Target, a YcgL domain-containing protein (BFR57_06410) from Idiomarinaceae, possibly one domain of the full protein: MLCDVFKSSKKSDTYLYLPLGSEFDELPEALVNHFGTPQKIMTINLDKRDQLARISVEELKQHLVEPGYYLQLPPQQESML

Starting binder, a nanobody (VHH): QVQLVESGGGLVQAGGSLRLSCAASGRTFNTNGMGWFRQAQGKEREFVATIRLSDGNTYYTNSVKGRFTISRDDATNTVYLQMNSLKPEDTAIYYCAAVVILPGETVQYEDNALYWGQGTQVTVSS

The target site combines strand residues (Val5, Tyr15, Tyr17, Ile41 to Asn45, Gln72) with loop residues (Asp13, Lys48 to Arg54). The strands offer largely hydrophobic side chains, while the loops include the positively charged Arg49 and Arg54. The starting nanobody meets this surface through CDR3, apart from a contact between its CDR1 residue Asn30 and target Ile41. Residues are numbered sequentially along each chain, not by an antibody scheme.

All structures and binding effects come from a computational model, and none is measured. Each trial changes the nanobody and is compared with the baseline, the best design up to that point.

## Trial 1: Ile101Phe

Ile101 lies in CDR3 and makes no consistent contact with the target. Ile101Phe is predicted to stabilize the complex and enters the baseline. The phenylalanine also stays clear of the target, and nearby binder Pro103 loses its contact and backbone hydrogen bond with target Gln72. These contacts do not explain the gain.

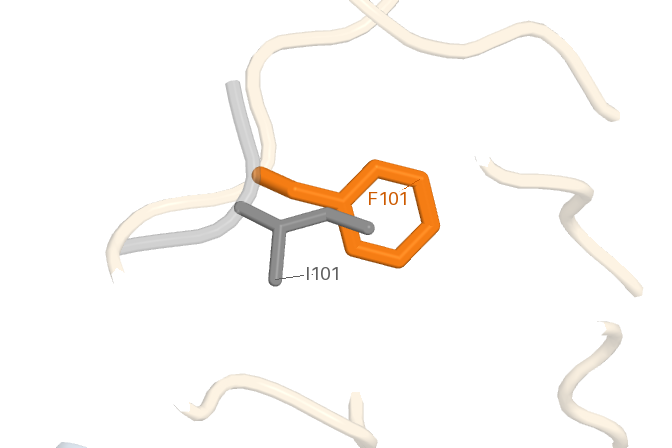
Ile101Phe, with no target residue near enough to draw; close-ups show the old side chain in gray, the new one in orange and target residues in blue. These views use one predicted model apiece and draw its polar contacts as dashes; the text follows the consensus of the predictions, so the two can differ.

## Trial 2: Pro103Asp and Glu105Asp

In CDR3, Pro103 rests against target Tyr15 and Arg54, and Glu105 forms a salt bridge with target Arg49. Replacing both with aspartate gives a predicted loss, and the baseline stands. The model cannot place this variant reliably. Removing the proline ring or shortening the acidic side chain could each be responsible.

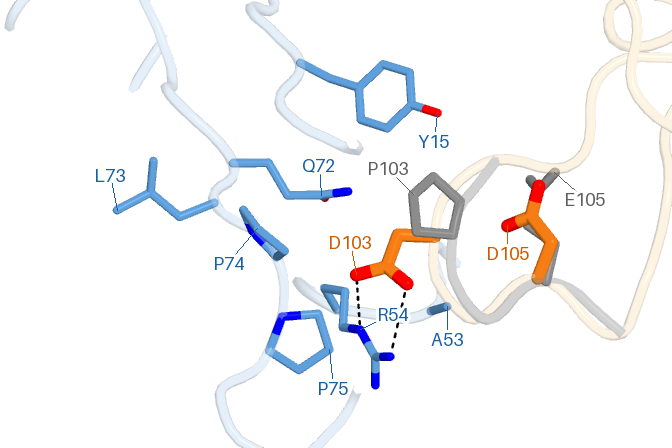
Pro103Asp and Glu105Asp, with target residues including Tyr15, Ala53, Arg54 and Gln72.

## Trial 3: Tyr109Phe

Tyr109 in CDR3 lies against target Arg49 and hydrogen-bonds to the backbone of Asp50 and Gln51. With Tyr109Phe the modelled interaction is essentially unchanged, so tyrosine stays. Phenylalanine touches the same target residues without the hydrogen bonds, which suggests that the ring matters more than the hydroxyl.

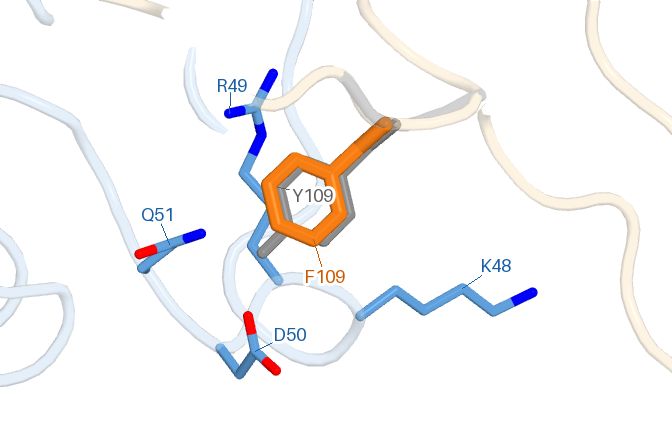
Tyr109Phe beside target Lys48, Arg49, Asp50 and Gln51.

## Trial 4: Glu105Trp

Glu105Trp puts a large aromatic residue in place of the acid paired with target Arg49. The modelled interaction gets weaker, and the change is dropped. No dependable binding geometry emerges, but tryptophan cannot form a salt bridge, which is a likely cause.

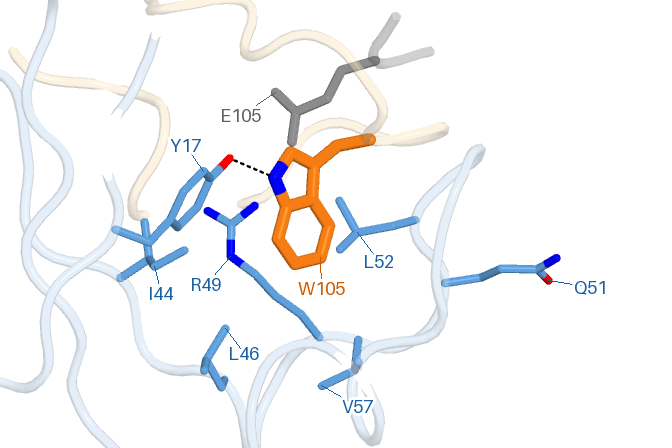
Glu105Trp, with target residues including Tyr17, Ile44, Arg49 and Leu52.

## Trial 5: Leu102Phe

Leu102 in CDR3 sits against target Tyr15 and Met42. Leu102Phe is predicted to destabilize the complex strongly and is discarded. The variant's position on the target is uncertain. Since phenylalanine is also hydrophobic, the patch probably selects for shape and accommodates branched leucine better than a flat ring.

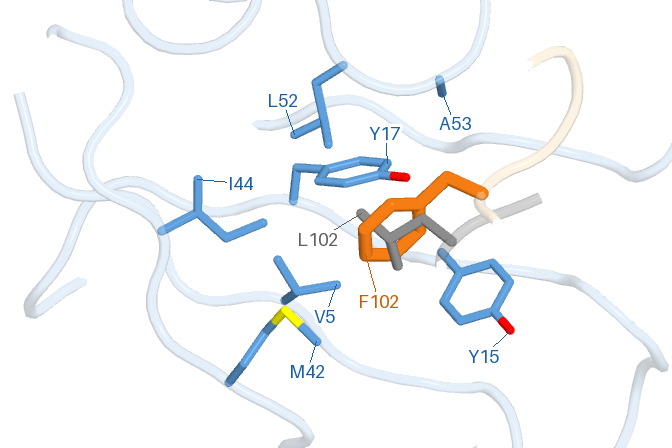
Leu102Phe, with target residues including Val5, Tyr15, Tyr17 and Met42.

## Trial 6: Glu105His

Glu105His replaces the salt-bridge partner of target Arg49 with a polar ring. The result is a large predicted loss, so glutamate remains. The model finds no convincing arrangement of the complex. Histidine is smaller than tryptophan yet fares worse, pointing to the missing negative charge more than to bulk alone.

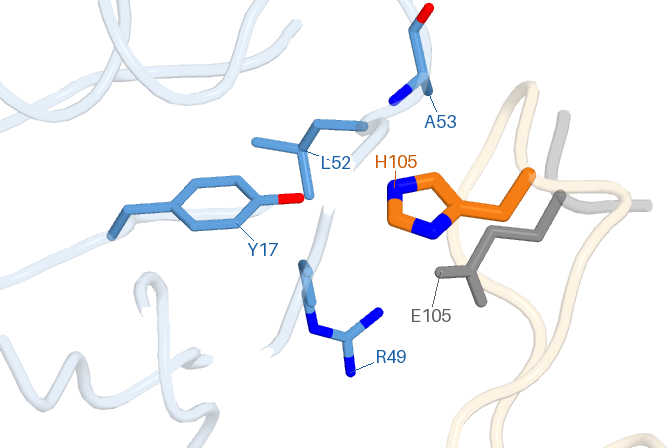
Glu105His near target Tyr17, Arg49, Leu52 and Ala53.

## Trial 7: Leu102Arg

Leu102Arg introduces a long, charged side chain where leucine contacts target Tyr15 and Met42. The modelled interaction gets much weaker, and leucine is retained. The new contacts cannot be assigned reliably. Burying a charge against a hydrophobic patch is generally costly and may account for the loss.

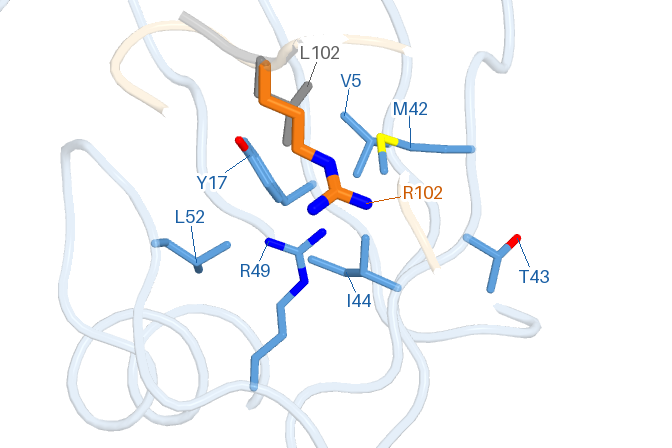
Leu102Arg laid onto the baseline's pose, with target residues including Val5, Met42, Ile44 and Arg49.

## Trial 8: Asp111Ala

Asp111 in CDR3 touches target Ile44, hydrogen-bonds to the backbone of Asn45 and forms a salt bridge with Arg49. Trimming it to alanine brings a large predicted loss and is not carried forward. The binder no longer has a well-defined placement. Without the carboxylate, it presumably loses an anchor to both the target strand and the adjoining loop.

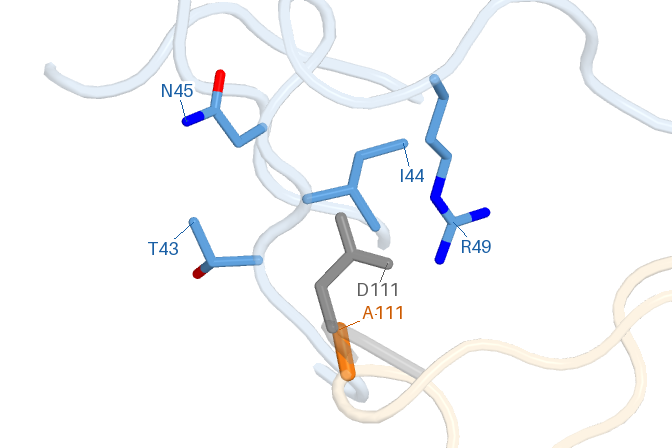
Asp111Ala beside target Thr43, Ile44, Asn45 and Arg49.

## Trial 9: Asn32Lys

Asn32 in CDR1 has no regular partner on the target. Asn32Lys yields a predicted gain and joins Phe101 in the baseline. The lysine has no steady partner either, although binder Leu102 exchanges its contact with target Tyr15 for one with Val5. The effect may be indirect, through the seating of CDR3.

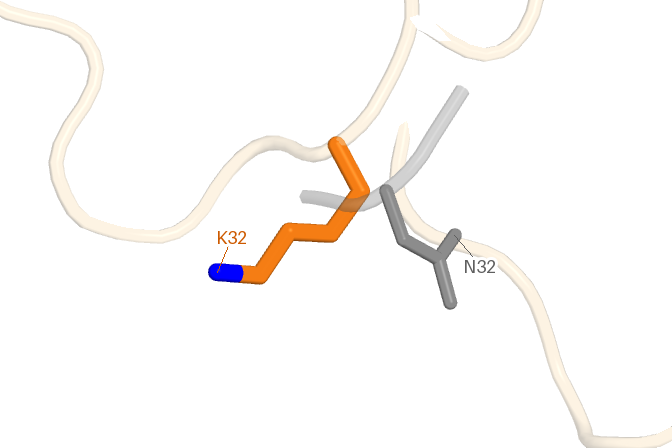
Asn32Lys, with no target residue close enough to show.

## Trial 10: Tyr109Asn

Tyr109Asn substitutes a small amide for the tyrosine that contacts target Arg49 and the backbone of Asp50 and Gln51. This is predicted to destabilize the complex severely, and the baseline is kept. The docking geometry is unresolved. Given that phenylalanine is tolerated, the likely cause is loss of the broad aromatic face against the target loop.

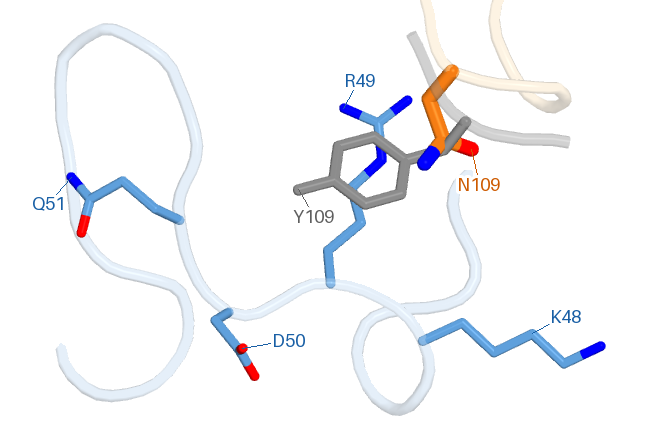
Tyr109Asn with target Lys48, Arg49, Asp50 and Gln51.

## Trial 11: Leu102His

Leu102, now against target Val5 and Met42, is changed to histidine. A large predicted loss follows, and the change is set aside. Again the model offers no trustworthy placement. Histidine is both flat and polar, and together with the phenylalanine and arginine results it suggests that this patch prefers an aliphatic side chain of leucine's size.

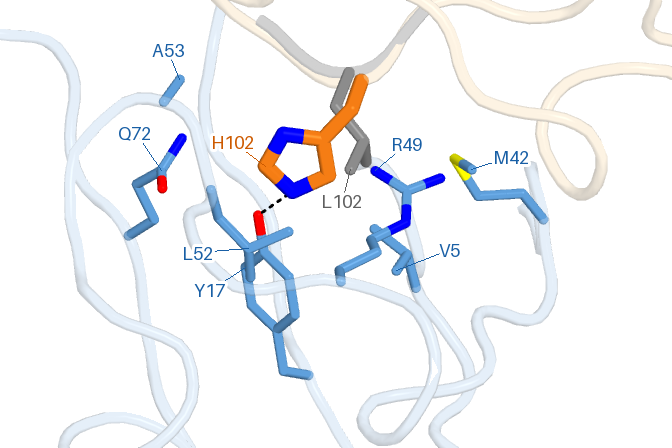
Leu102His, with target residues including Val5, Tyr17, Met42 and Leu52.

## Trial 12: Gly104Arg

Gly104 in CDR3 only grazes target Ala53 and Arg54. With Gly104Arg the modelled interaction gets weaker, so the baseline keeps glycine. The new arginine contacts target Arg54 and Pro75, while binder Pro103 loses its contact with Arg54. Repulsion between the two neighboring positive charges probably outweighs the added packing.

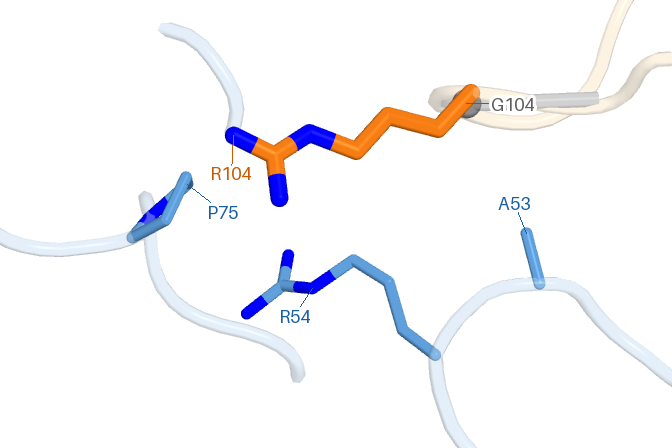
Gly104Arg near target Ala53, Arg54 and Pro75.

## Trial 13: Gln108Leu

Gln108 belongs to CDR3 but does not consistently reach the target. Gln108Leu is predicted to stabilize the complex and is added to the baseline. Leucine likewise makes no lasting contact, but binder Asp111 gains packing against target Arg49. A small adjustment of the loop is possible, though the contacts do not establish the cause.

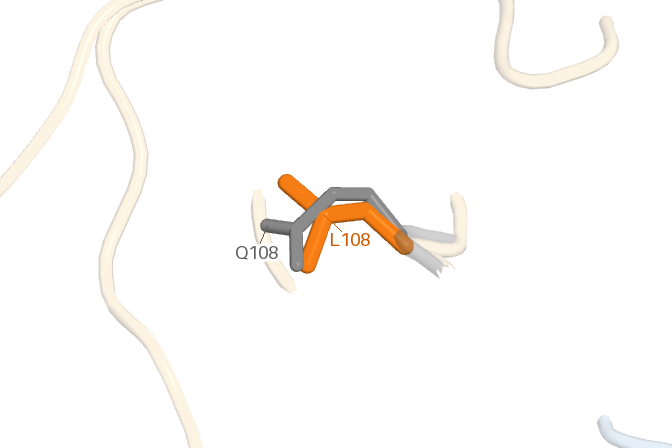
Gln108Leu, with no target residue within drawing range.

## Trial 14: Pro103Leu and Glu105Ser

Pro103Leu alters the residue against target Tyr15 and Arg54, and Glu105Ser replaces the acid paired with Arg49. Together they make the modelled interaction much weaker, and neither is kept. The variant cannot be positioned with confidence. Losing the charge at 105 fits the earlier results, but its share cannot be separated from that of the proline change.

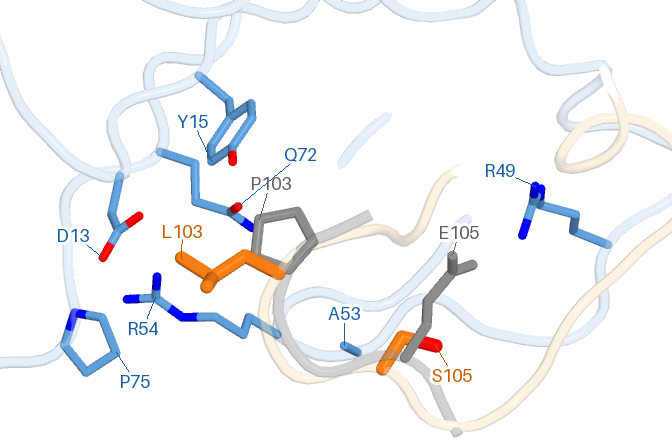
Pro103Leu and Glu105Ser, with target residues including Tyr15, Arg49 and Arg54.

## Trial 15: Leu108Met

Leu108, which has no persistent target contact, is exchanged for the more flexible methionine. The outcome is a predicted loss, and leucine stays. Methionine does not engage the target either, so the contacts leave the preference unexplained.

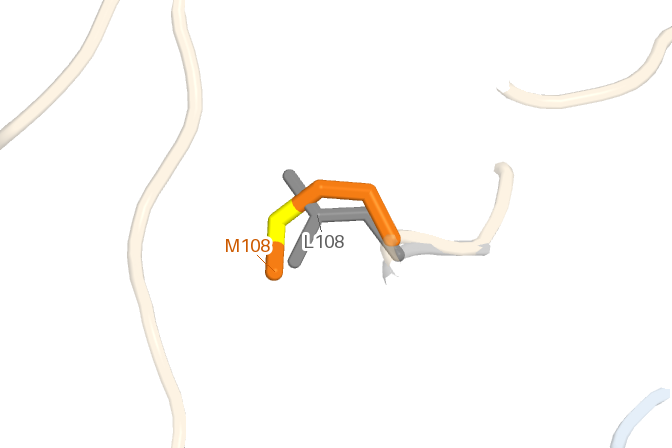
Leu108Met, with no target residue near enough to appear.

## Trial 16: Pro103Tyr

Pro103Tyr places an aromatic side chain where proline meets target Tyr15 and Arg54. It is predicted to destabilize the complex greatly and is not adopted. The tyrosine contacts target Asp13, Arg54 and Pro75 but not Tyr15. Elsewhere, binder Tyr109 loses packing with target Asp50 and Gln51, as does binder Asp111 with Arg49. A bulkier residue without proline's backbone constraint may unseat the rest of CDR3.

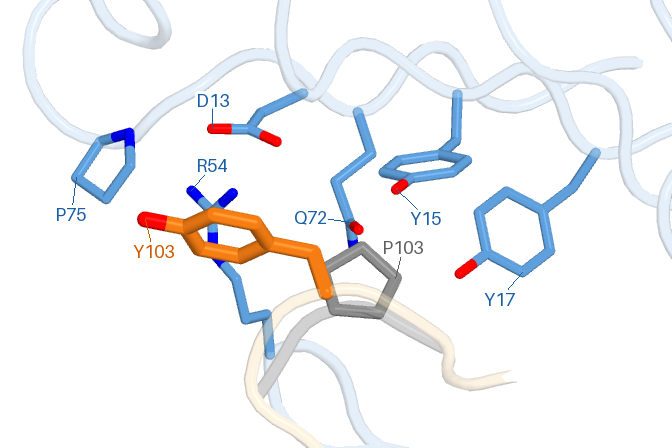
Pro103Tyr, with target residues including Asp13, Tyr15, Arg54 and Pro75.

## Trial 17: Pro103Glu

Pro103Glu puts an acid at the same contact with target Tyr15 and Arg54. The modelled interaction gets weaker, and proline is retained. Glutamate only brushes target Asp13, Tyr15, Ala53, Arg54, Gln72 and Pro75, forming no salt bridge. As with tyrosine, the result suggests that proline's compact, rigid fit is hard to replace.

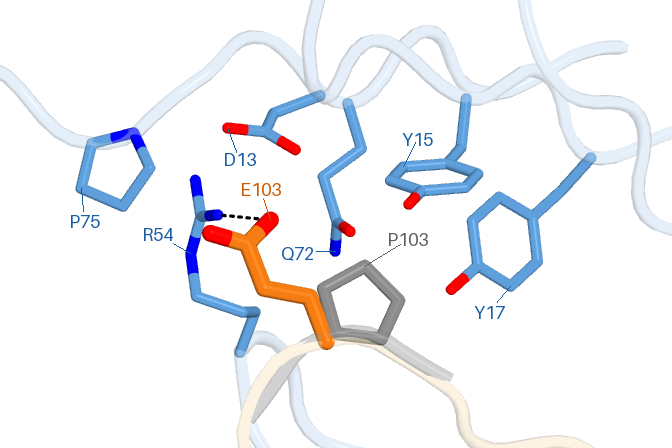
Pro103Glu, with target residues including Asp13, Tyr15, Arg54 and Gln72.

## Trial 18: Leu53Trp and Gly104Asp

Binder Leu53 in CDR2, which has no stable target contact, becomes tryptophan, and Gly104, at the edge of target Ala53 and Arg54, becomes aspartate. The pair gives a predicted gain, and both enter the baseline. Asp104 forms a salt bridge with target Arg54, whereas Trp53 makes no steady contact. Binder Tyr109 trades packing against target Asp50 for a hydrogen bond to its backbone. Charge pairing is a plausible reason and agrees with the loss for Gly104Arg, but neither change is tested alone.

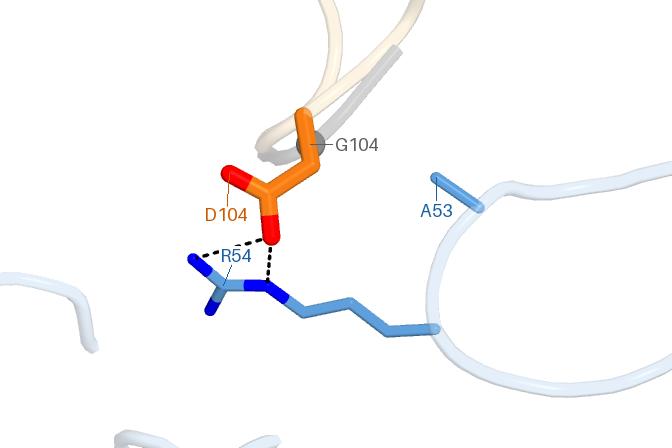
Gly104Asp beside target Ala53 and Arg54.

## Final design

The best design overall carries Asn32Lys, Leu53Trp, Ile101Phe, Gly104Asp and Gln108Leu: QVQLVESGGGLVQAGGSLRLSCAASGRTFNTKGMGWFRQAQGKEREFVATIRWSDGNTYYTNSVKGRFTISRDDATNTVYLQMNSLKPEDTAIYYCAAVVFLPDETVLYEDNALYWGQGTQVTVSS

It shows a large predicted gain over the starting nanobody, and its interface is modelled with confidence.

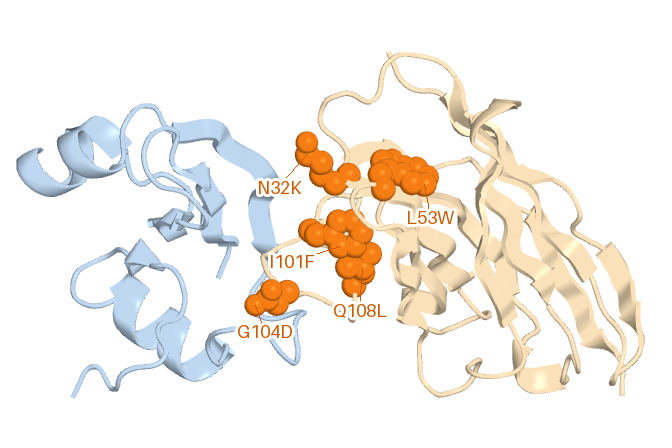
The whole final complex, with the target in pale blue, the binder in pale orange and side chains that differ from the start as orange spheres.

## What the predictions favor

CDR3 carries the modelled interface. Against the target's hydrophobic strands, the predictions favor leucine at binder position 102, which meets Val5, Met42 and Ile44, and proline at 103, which meets Tyr15 and the loop residue Arg54. Binder Val100 and Asn112 also contact target Met42, and Asn112 hydrogen-bonds to Arg49, but neither is varied.

Around the target's arginines, the predictions favor acids. Binder Glu105 and Asp111 both pair with Arg49, and Asp111 also holds the Asn45 backbone. Binder Asp104 pairs with Arg54, although its benefit is seen only alongside Trp53. Position 109 calls for an aromatic ring against the Arg49 to Gln51 loop, with the hydroxyl apparently optional. Lys32, Phe101 and Leu108 are each favored without steady target contact, for reasons that remain unclear.

The changes to avoid, by these predictions, are a ring or positive charge at 102, replacement of Pro103, a positive charge at 104, removal of the acid at 105 or 111, and a small polar residue at 109.